An isoleucine on the N-terminal strand of the target, heat shock protein HspQ, marks this site: both a strand and a helix of a 72-residue minibinder rest against it. Every structure and outcome here is computed, and no binding has been measured.

Target sequence: MTTKIRTAKFQIGETVKHRVFPFRGVIFDVDPIFSNSEEWYQAIPETTRPAKDQPFYHIFAENAETEYIAYVSEQNLERDDSGIPLRHPQIDETLESRPDGSYRLTDASMN

Starting binder: NNNRHVVVEADLPRRDVEALRRLLYRLFPRIRRFAPMDLPGGRARVKVYTNQGLAQAIARETDAFIAEMARQ

Predicted structure:
Amino acid sequence: MTTKIRTAKFQIGETVKHRVFPFRGVIFDVDPIFSNSEEWYQAIPETTRPAKDQPFYHIFAENAETEYIAYVSEQNLERDDSGIPLRHPQIDETLESRPDGSYRLTDASMN
Amino acid sequence: NNNRHVVVEADLPRRDVEALRRLLYRLFPRIRRFAPMDLPGGRARVKVYTNQGLAQAIARETDAFIAEMARQ
């Protein structure tokens, strides 16, 4: 099987916001191309359905009301330089906050 | 510079993942993360987080490892 190599605009620990919808989060995983099911892909509303051939990011996300895990294409993300802490309860499992409000992988998660 | 964020991804039998991890860290001790995920059918998907300068070498060694294990 051929390995896939992809340069990603964002990295694990980077805080991002969605271009269209009012949510933000922190990246905890990156797929070099769309890697969910076709059924999941077709469930995305056609008006926002992204191209598959780009990085997709797994995000501990939050909006004004709740926290969830999001799966978002690179084309729909922007950097969030606000420095505002995130609330998602799973952040502490894989990441640690830094003094400037950014995040990094914990040493336990690096392997 | 060479420090762009690069992901190398491969699918392989789950039973071979630990041997691949040991090989890659031995050859490339500066890999940032080796992250496996289980797939159906006794398979796994591995993501290796690295930089631009190492990505092609990691991919070549991973392909060679997978091909060798398939011959056994």
């Amino acid at each position: 099987m051929t390995t896939k190599i992809r340069t990603a605009k964002f990295q694990i620990g980077e805080t991002v916001k969605h271009r269209v919808f009012p949510f933000r989060g922190v990246i905890f995983d990156v797929d070099p191309i769309f890697s969910n099911s076709e059924e999941w892909y077709q469930a995305i509303p056609e008006t926002t359905r992204p191209a598959k051939d780009q990085p997709f990011y797994h995000i501990f996300a939050e909006n004004a009301e709740t926290e969830y895990i999001a799966y978002v294409s690179e084309q729909n993300l922007e950097r969030d330089d606000s420095g505002i802490p995130l609330r998602h309860p799973q952040i502490d499992e894989t990441l640690e906050s830094r003094p400037d409000g950014s995040y990094r992988l914990t040493d336990a998660s690096m392997n | 510079n060479n420090n762009r964020h690069v992901v190398v991804e491969a699918d392989l039998p789950r039973r071979d993942v630990e041997a691949l991890r040991r090989l890659l860290y031995r050859l490339f001790p500066r890999i940032r993360r080796f992250a496996p995920m289980d797939l159906p059918g006794g398979r796994a998907r591995v993501k290796v987080y690295t930089n631009q300068g190492l990505a092609q070498a990691i991919a070549r060694e991973t392909d060679a490892f997978i091909a060798e294990m398939a011959r056994q």

That isoleucine is target Ile5. Around it, binder His5, Val7 and Glu9 pair through backbone hydrogen bonds with target Ala8, Arg6 and Lys4, while the binder's third strand meets target Asp29, Val30 and Asp31. Each round compares one substitution with the baseline, the best design so far, which is initially the starting binder.

## Round 1: Y25F

Following Y25F, predicted binding is essentially unaltered. Binder Tyr25, in the first helix, hydrogen-bonds to target Asn111, which phenylalanine, lacking the hydroxyl, only grazes. The hydrogen bond from binder Gln52 to target Thr7 also disappears, so neither bond seems essential. The baseline keeps tyrosine.

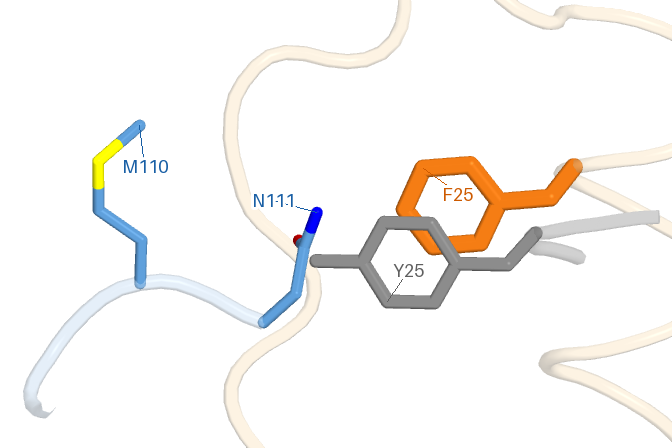
Y25F beside target Met110 and Asn111, with the old side chain gray, the new one orange and target residues blue. The close-ups each come from a single predicted structure, whose polar contacts are dashed; the text counts only contacts that most of the models share.

## Round 2: V8Y

With V8Y, the target is expected to be bound less well than by the baseline. Binder Val8, in the first strand, rests against target Ile5, whereas the tyrosine variant cannot be placed reliably. A compact, β-branched side chain may suit this strand better than a large ring. Valine stays.

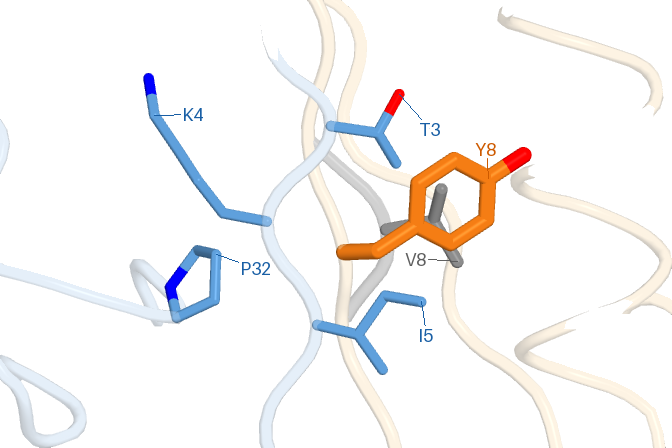
V8Y with target Thr3, Lys4, Ile5 and Pro32.

## Round 3: V6M

V6M: no predicted change in binding. Binder Val6, in the first strand, only brushes target Ile5, Arg6 and Thr7. The longer, flexible methionine lies against Arg6 and Thr7, while binder Gln52 loses its hydrogen bond to Thr7. The added contact brings no net benefit and is not carried forward.

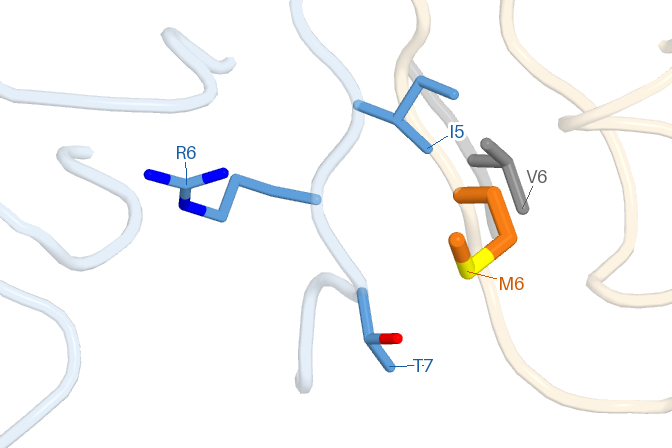
V6M alongside target Ile5, Arg6 and Thr7.

## Round 4: R45T

In the models, R45T appears to compromise binding. Binder Arg45, in the third strand, just reaches target Ser35, and threonine makes no lasting contact. The bond from binder Gln52 to target Thr7 goes too, but it also goes in neutral rounds. The contacts leave this result unexplained, and arginine stays.

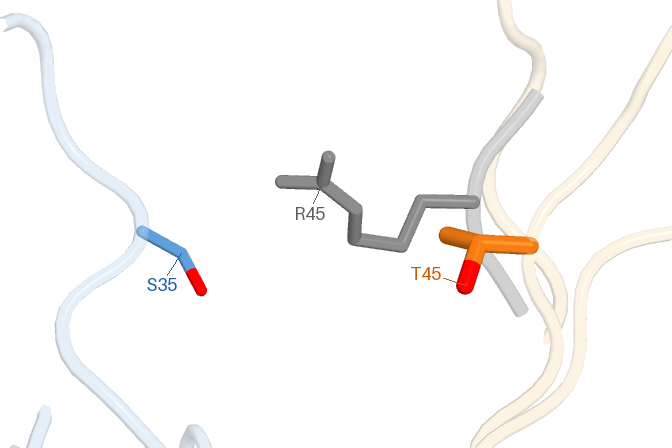
R45T near target Ser35.

## Round 5: E9L

The computed effect of E9L on binding is unfavorable. Binder Glu9, in the first strand, forms a salt bridge with target Lys4 and touches Pro32, but lies near the like charge of Asp31. Leucine keeps the backbone bond to Lys4 and contacts target Pro32 and Ile33, without the salt bridge.

Elsewhere, binder Arg33 gains a salt bridge to target Asp29 and binder Ala55 meets target Ile5, but binder Arg4 leaves target Thr7, and binder Val7 and Tyr49 lose their packing against target Val30. A hydrophobic side chain may be a poor match for the charged surroundings of position 9. The baseline stands.

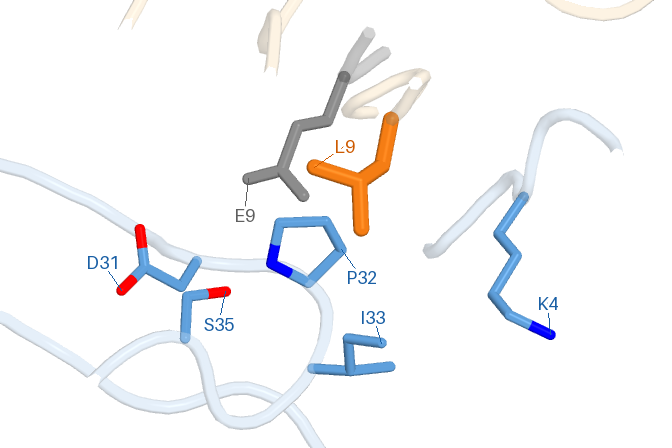
E9L among target Lys4, Asp31, Pro32, Ile33 and Ser35.

## Round 6: D11N

After D11N, modelled binding is about the same. Neither aspartate nor asparagine holds a contact with the target from this first-strand position, so its charge seems to matter little. Binder Gln52 again loses its bond to target Thr7. Aspartate is retained.

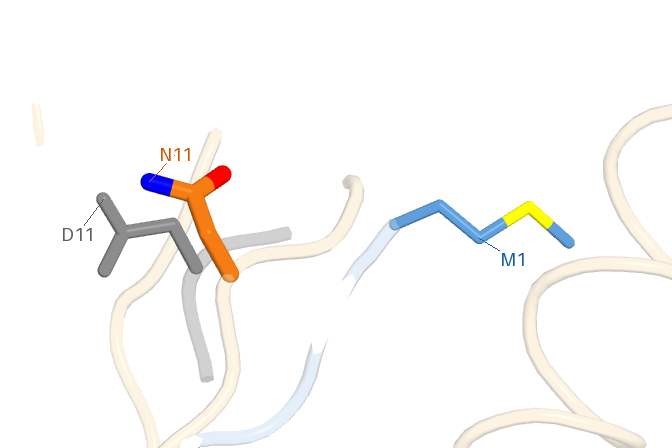
D11N with target Met1.

## Round 7: K47N

Following K47N, the target is predicted to be bound far worse than by the baseline. From the third strand, binder Lys47 forms salt bridges with target Asp29 and Asp31 and a hydrogen bond to the Val30 backbone. The asparagine variant has no dependable placement, probably because a short, neutral amide cannot replace a long, positive side chain at this acidic patch. Lysine stays.

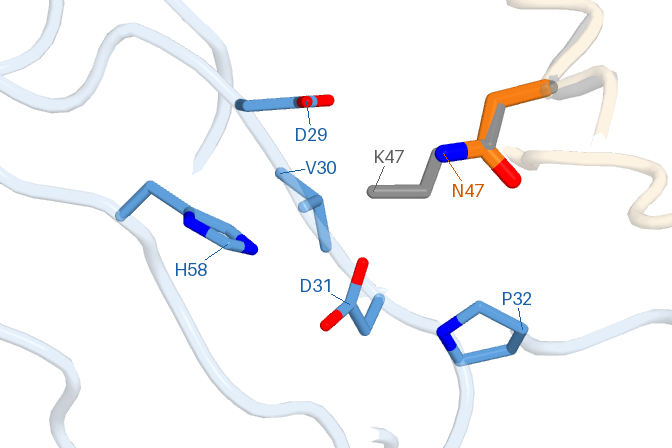
K47N laid onto the earlier design's pose, with target Asp29, Val30 and Asp31.

## Round 8: E9Q

E9Q: a better predicted binder. Glutamine preserves the backbone bond to target Lys4 and the contact with Pro32. It gives up the Lys4 salt bridge but no longer places a negative charge beside target Asp31. Binder Arg4 also loses contact with target Thr7.

Leucine removes the same charge yet fares worse, so the likely advantage is relief of repulsion with a side chain that remains polar. E9Q enters the baseline.

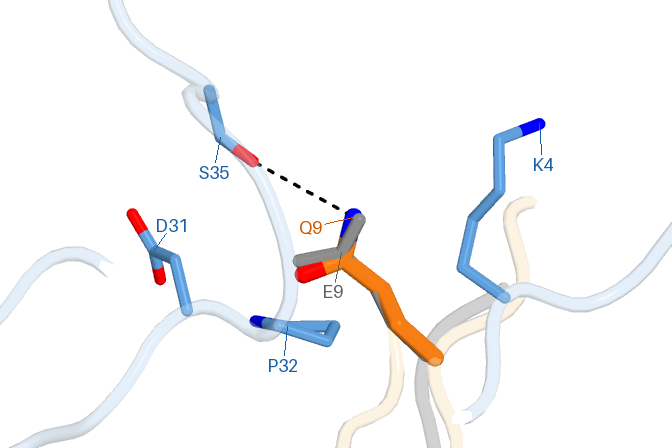
E9Q among target Lys4, Asp31, Pro32 and Ser35.

## Round 9: V6Y

By computation, V6Y appears to weaken binding. In the current baseline, binder Val6 sits against target Thr7, while tyrosine only skims Ile5, Arg6 and Thr7. A hydrogen bond gained between binder Arg32 and target Gln11 does not compensate. A rigid ring may fit this strand position poorly, and valine remains.

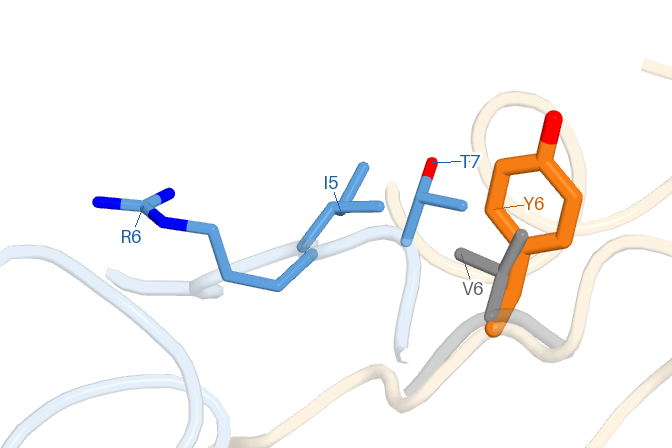
V6Y alongside target Ile5, Arg6 and Thr7.

## Round 10: R45N

The predicted effect of R45N is strongly unfavorable. Binder Arg45 has only a glancing contact with target Ser35, yet the asparagine variant yields no trustworthy pose. Both replacements suggest that arginine matters here, although its contacts do not show why. It is kept.

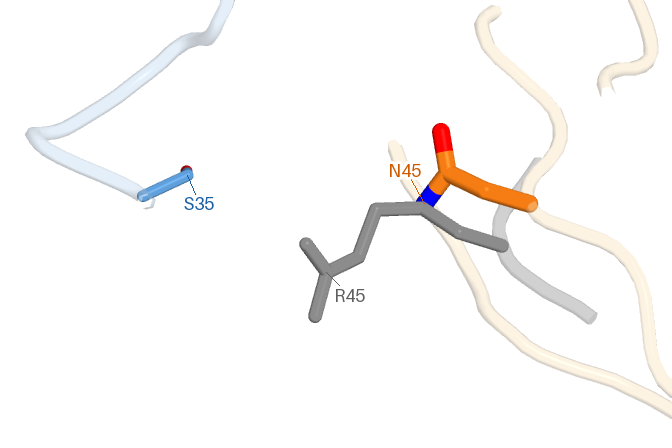
R45N near target Ser35.

## Round 11: V6F

Following V6F, predicted binding is reduced. Binder Val6 contacts target Thr7, and phenylalanine contacts Arg6 as well, so lost packing is not the explanation. With tyrosine also unfavorable and methionine neutral on the earlier baseline, aromatic bulk is a plausible cause. Valine stays.

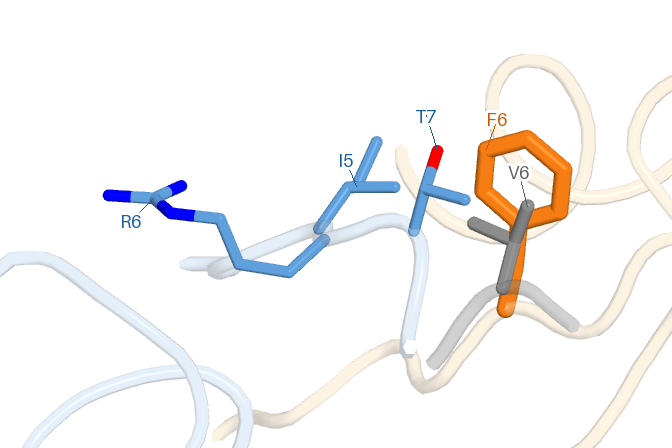
V6F alongside target Ile5, Arg6 and Thr7.

## Round 12: H5L

With H5L, the target is expected to be bound far better than by the baseline. Binder His5, in the loop before the first strand, touches and hydrogen-bonds to target Gln11. Leucine keeps the backbone bond to target Ala8 and settles against Ala8 and Ile12, nonpolar residues that plausibly suit an aliphatic partner.

Binder Arg4 also regains target Thr7, and binder Arg33 bonds to the backbone of target Ser109. Binder Lys47 and Tyr49 lose packing against target Val30, and Tyr49 loses its bond to that backbone. H5L joins E9Q in the baseline.

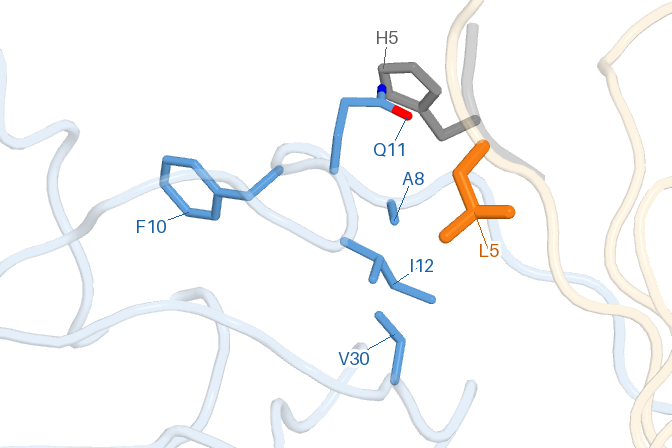
H5L with target Ala8, Phe10, Gln11, Ile12 and Val30.

## Round 13: L5F

L5F: a far worse binder in the prediction. The backbone bond to target Ala8 survives, but phenylalanine leans on target Gln11 in place of leucine's contacts with Ala8 and Ile12. Both side chains are hydrophobic, so shape probably makes the difference. Leucine is retained.

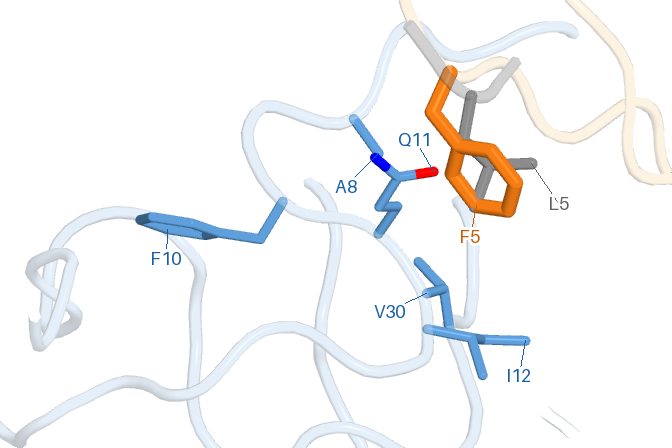
L5F with target Ala8, Phe10, Gln11, Ile12 and Val30.

## Round 14: R4K

In the models, R4K appears to be neutral. Binder Arg4, in the N-terminal loop, lies against target Thr7, and lysine does likewise. Either long, positive side chain seems adequate, and the baseline keeps arginine.

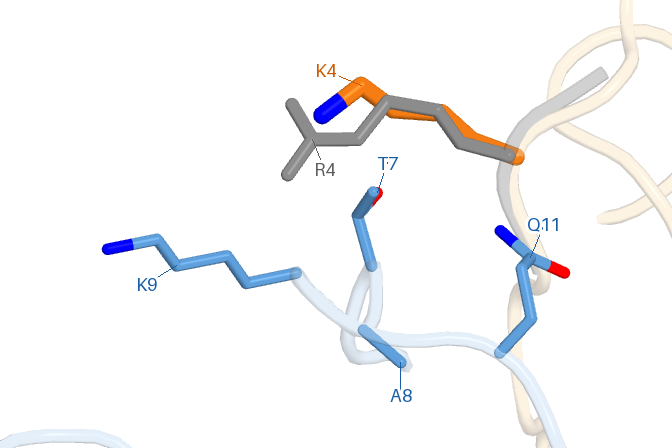
R4K near target Thr7, Ala8, Lys9 and Gln11.

## Round 15: V7W

The modelled effect of V7W on binding is strongly unfavorable. Binder Val7, in the first strand, pairs with the backbone of target Arg6 and nestles against Val30 and Pro32. Tryptophan keeps the backbone bond, but the pose shifts and its side chain meets target Arg6, Thr7, Ala8 and Pro55 instead.

Binder Leu5 loses its packing against target Ala8 and Ile12, and binder Val8 leaves target Ile5. New contacts from binder Arg4 to target Lys9 and Gln11, and from binder Ala10 to target Thr3, do not make up for this. The indole is probably too large for valine's space, and the baseline stands.

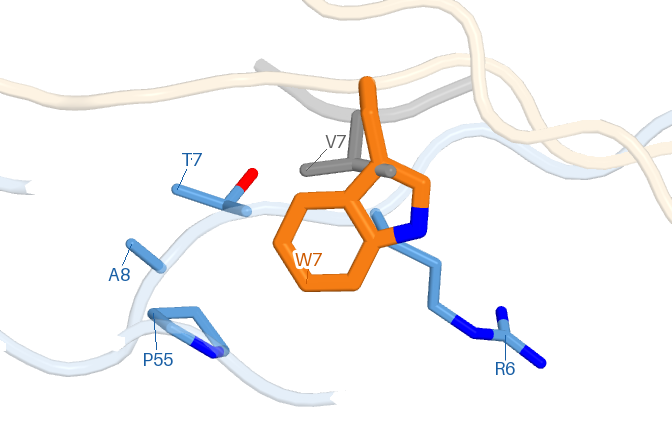
V7W, with the old binder laid onto the new pose, beside target Arg6, Thr7, Ala8 and Pro55.

## Round 16: A59G

Following A59G, predicted binding is enhanced. Binder Ala59, in the second helix, rests on target Ile5, whereas glycine only lightly touches Thr3 and Ile5. The contacts do not explain the gain, and glycine usually destabilizes helices, so this is no general rule. A59G is carried forward with E9Q and H5L.

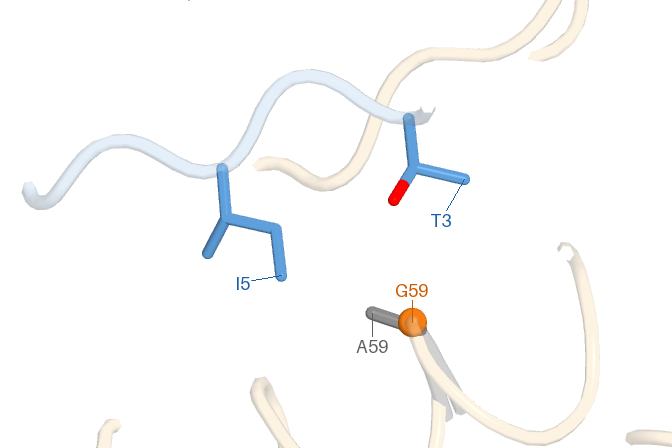
A59G beside target Thr3 and Ile5.

## Round 17: R4K

With R4K on the updated baseline, the target is expected to be bound about as well as before. Lysine again reproduces the contact of binder Arg4 with target Thr7, as befits a conservative substitution. Arginine remains.

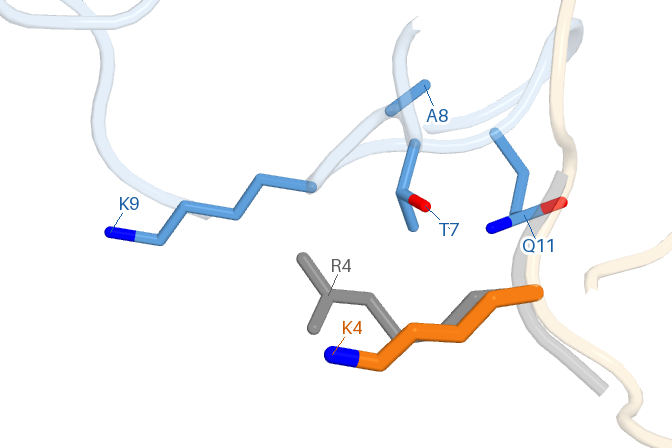
R4K near target Thr7, Ala8, Lys9 and Gln11.

## Round 18: L5Y

L5Y: a much worse predicted binder. Binder Leu5 contacts target Ala8 and Ile12, and its backbone now also bonds to Gln11. Tyrosine keeps the backbone pairing with Ala8 but otherwise only lies against Gln11, suggesting that its ring cannot occupy leucine's spot. Leucine stays.

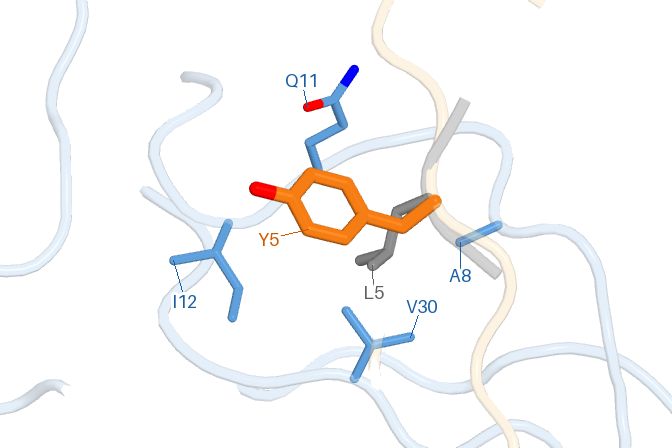
L5Y with target Ala8, Gln11, Ile12 and Val30.

## Round 19: L5F

Computed with A59G present, L5F again appears to compromise binding severely. Phenylalanine retains the backbone bond to target Ala8 and rests on Gln11, losing leucine's packing against Ala8 and Ile12 and its backbone bond to Gln11. Its resemblance to tyrosine implicates the ring rather than the hydroxyl. The baseline is unchanged.

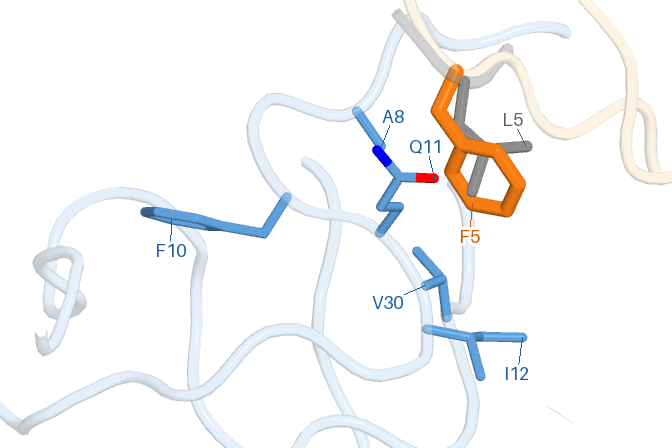
L5F with target Ala8, Phe10, Gln11, Ile12 and Val30.

## The design and its interface

The best design overall carries H5L, E9Q and A59G. It is predicted to bind far better than the starting binder, with a confidently modelled interface.

Final binder: NNNRLVVVQADLPRRDVEALRRLLYRLFPRIRRFAPMDLPGGRARVKVYTNQGLAQAIGRETDAFIAEMARQ

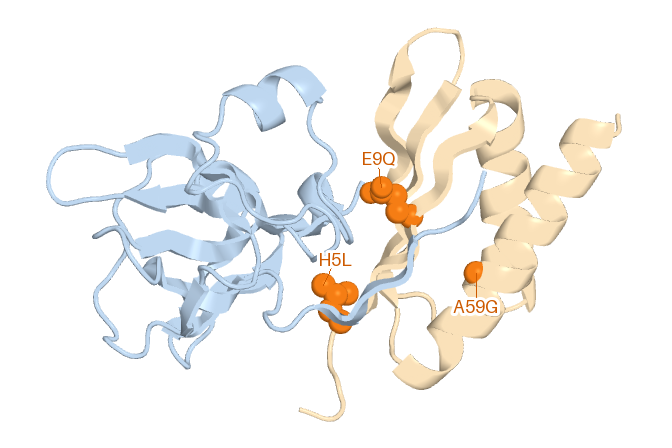
The whole final complex, with the target pale blue, the binder pale orange and side chains that differ from the start as orange spheres.

The predictions favor a binder whose positions 5, 7 and 9 pair with the backbone of HspQ's N-terminal strand. They prefer aliphatic leucine at 5 against target Ala8 and Ile12, compact valine at 7 against target Val30 and Pro32, and neutral, polar glutamine at 9, which in the final model also hydrogen-bonds to target Ser35. Valines serve well at binder positions 6 and 8. Binder Lys47 supplies the positive charge for target Asp29 and Asp31, while binder Arg45 and Gly59 are favored for reasons the contacts leave open.

Conservative substitutions at binder positions 4, 11 and 25 appear tolerated. The predictions argue against aromatic replacements at positions 5 through 8, leucine or a negative charge at 9, and short, neutral side chains at 45 and 47.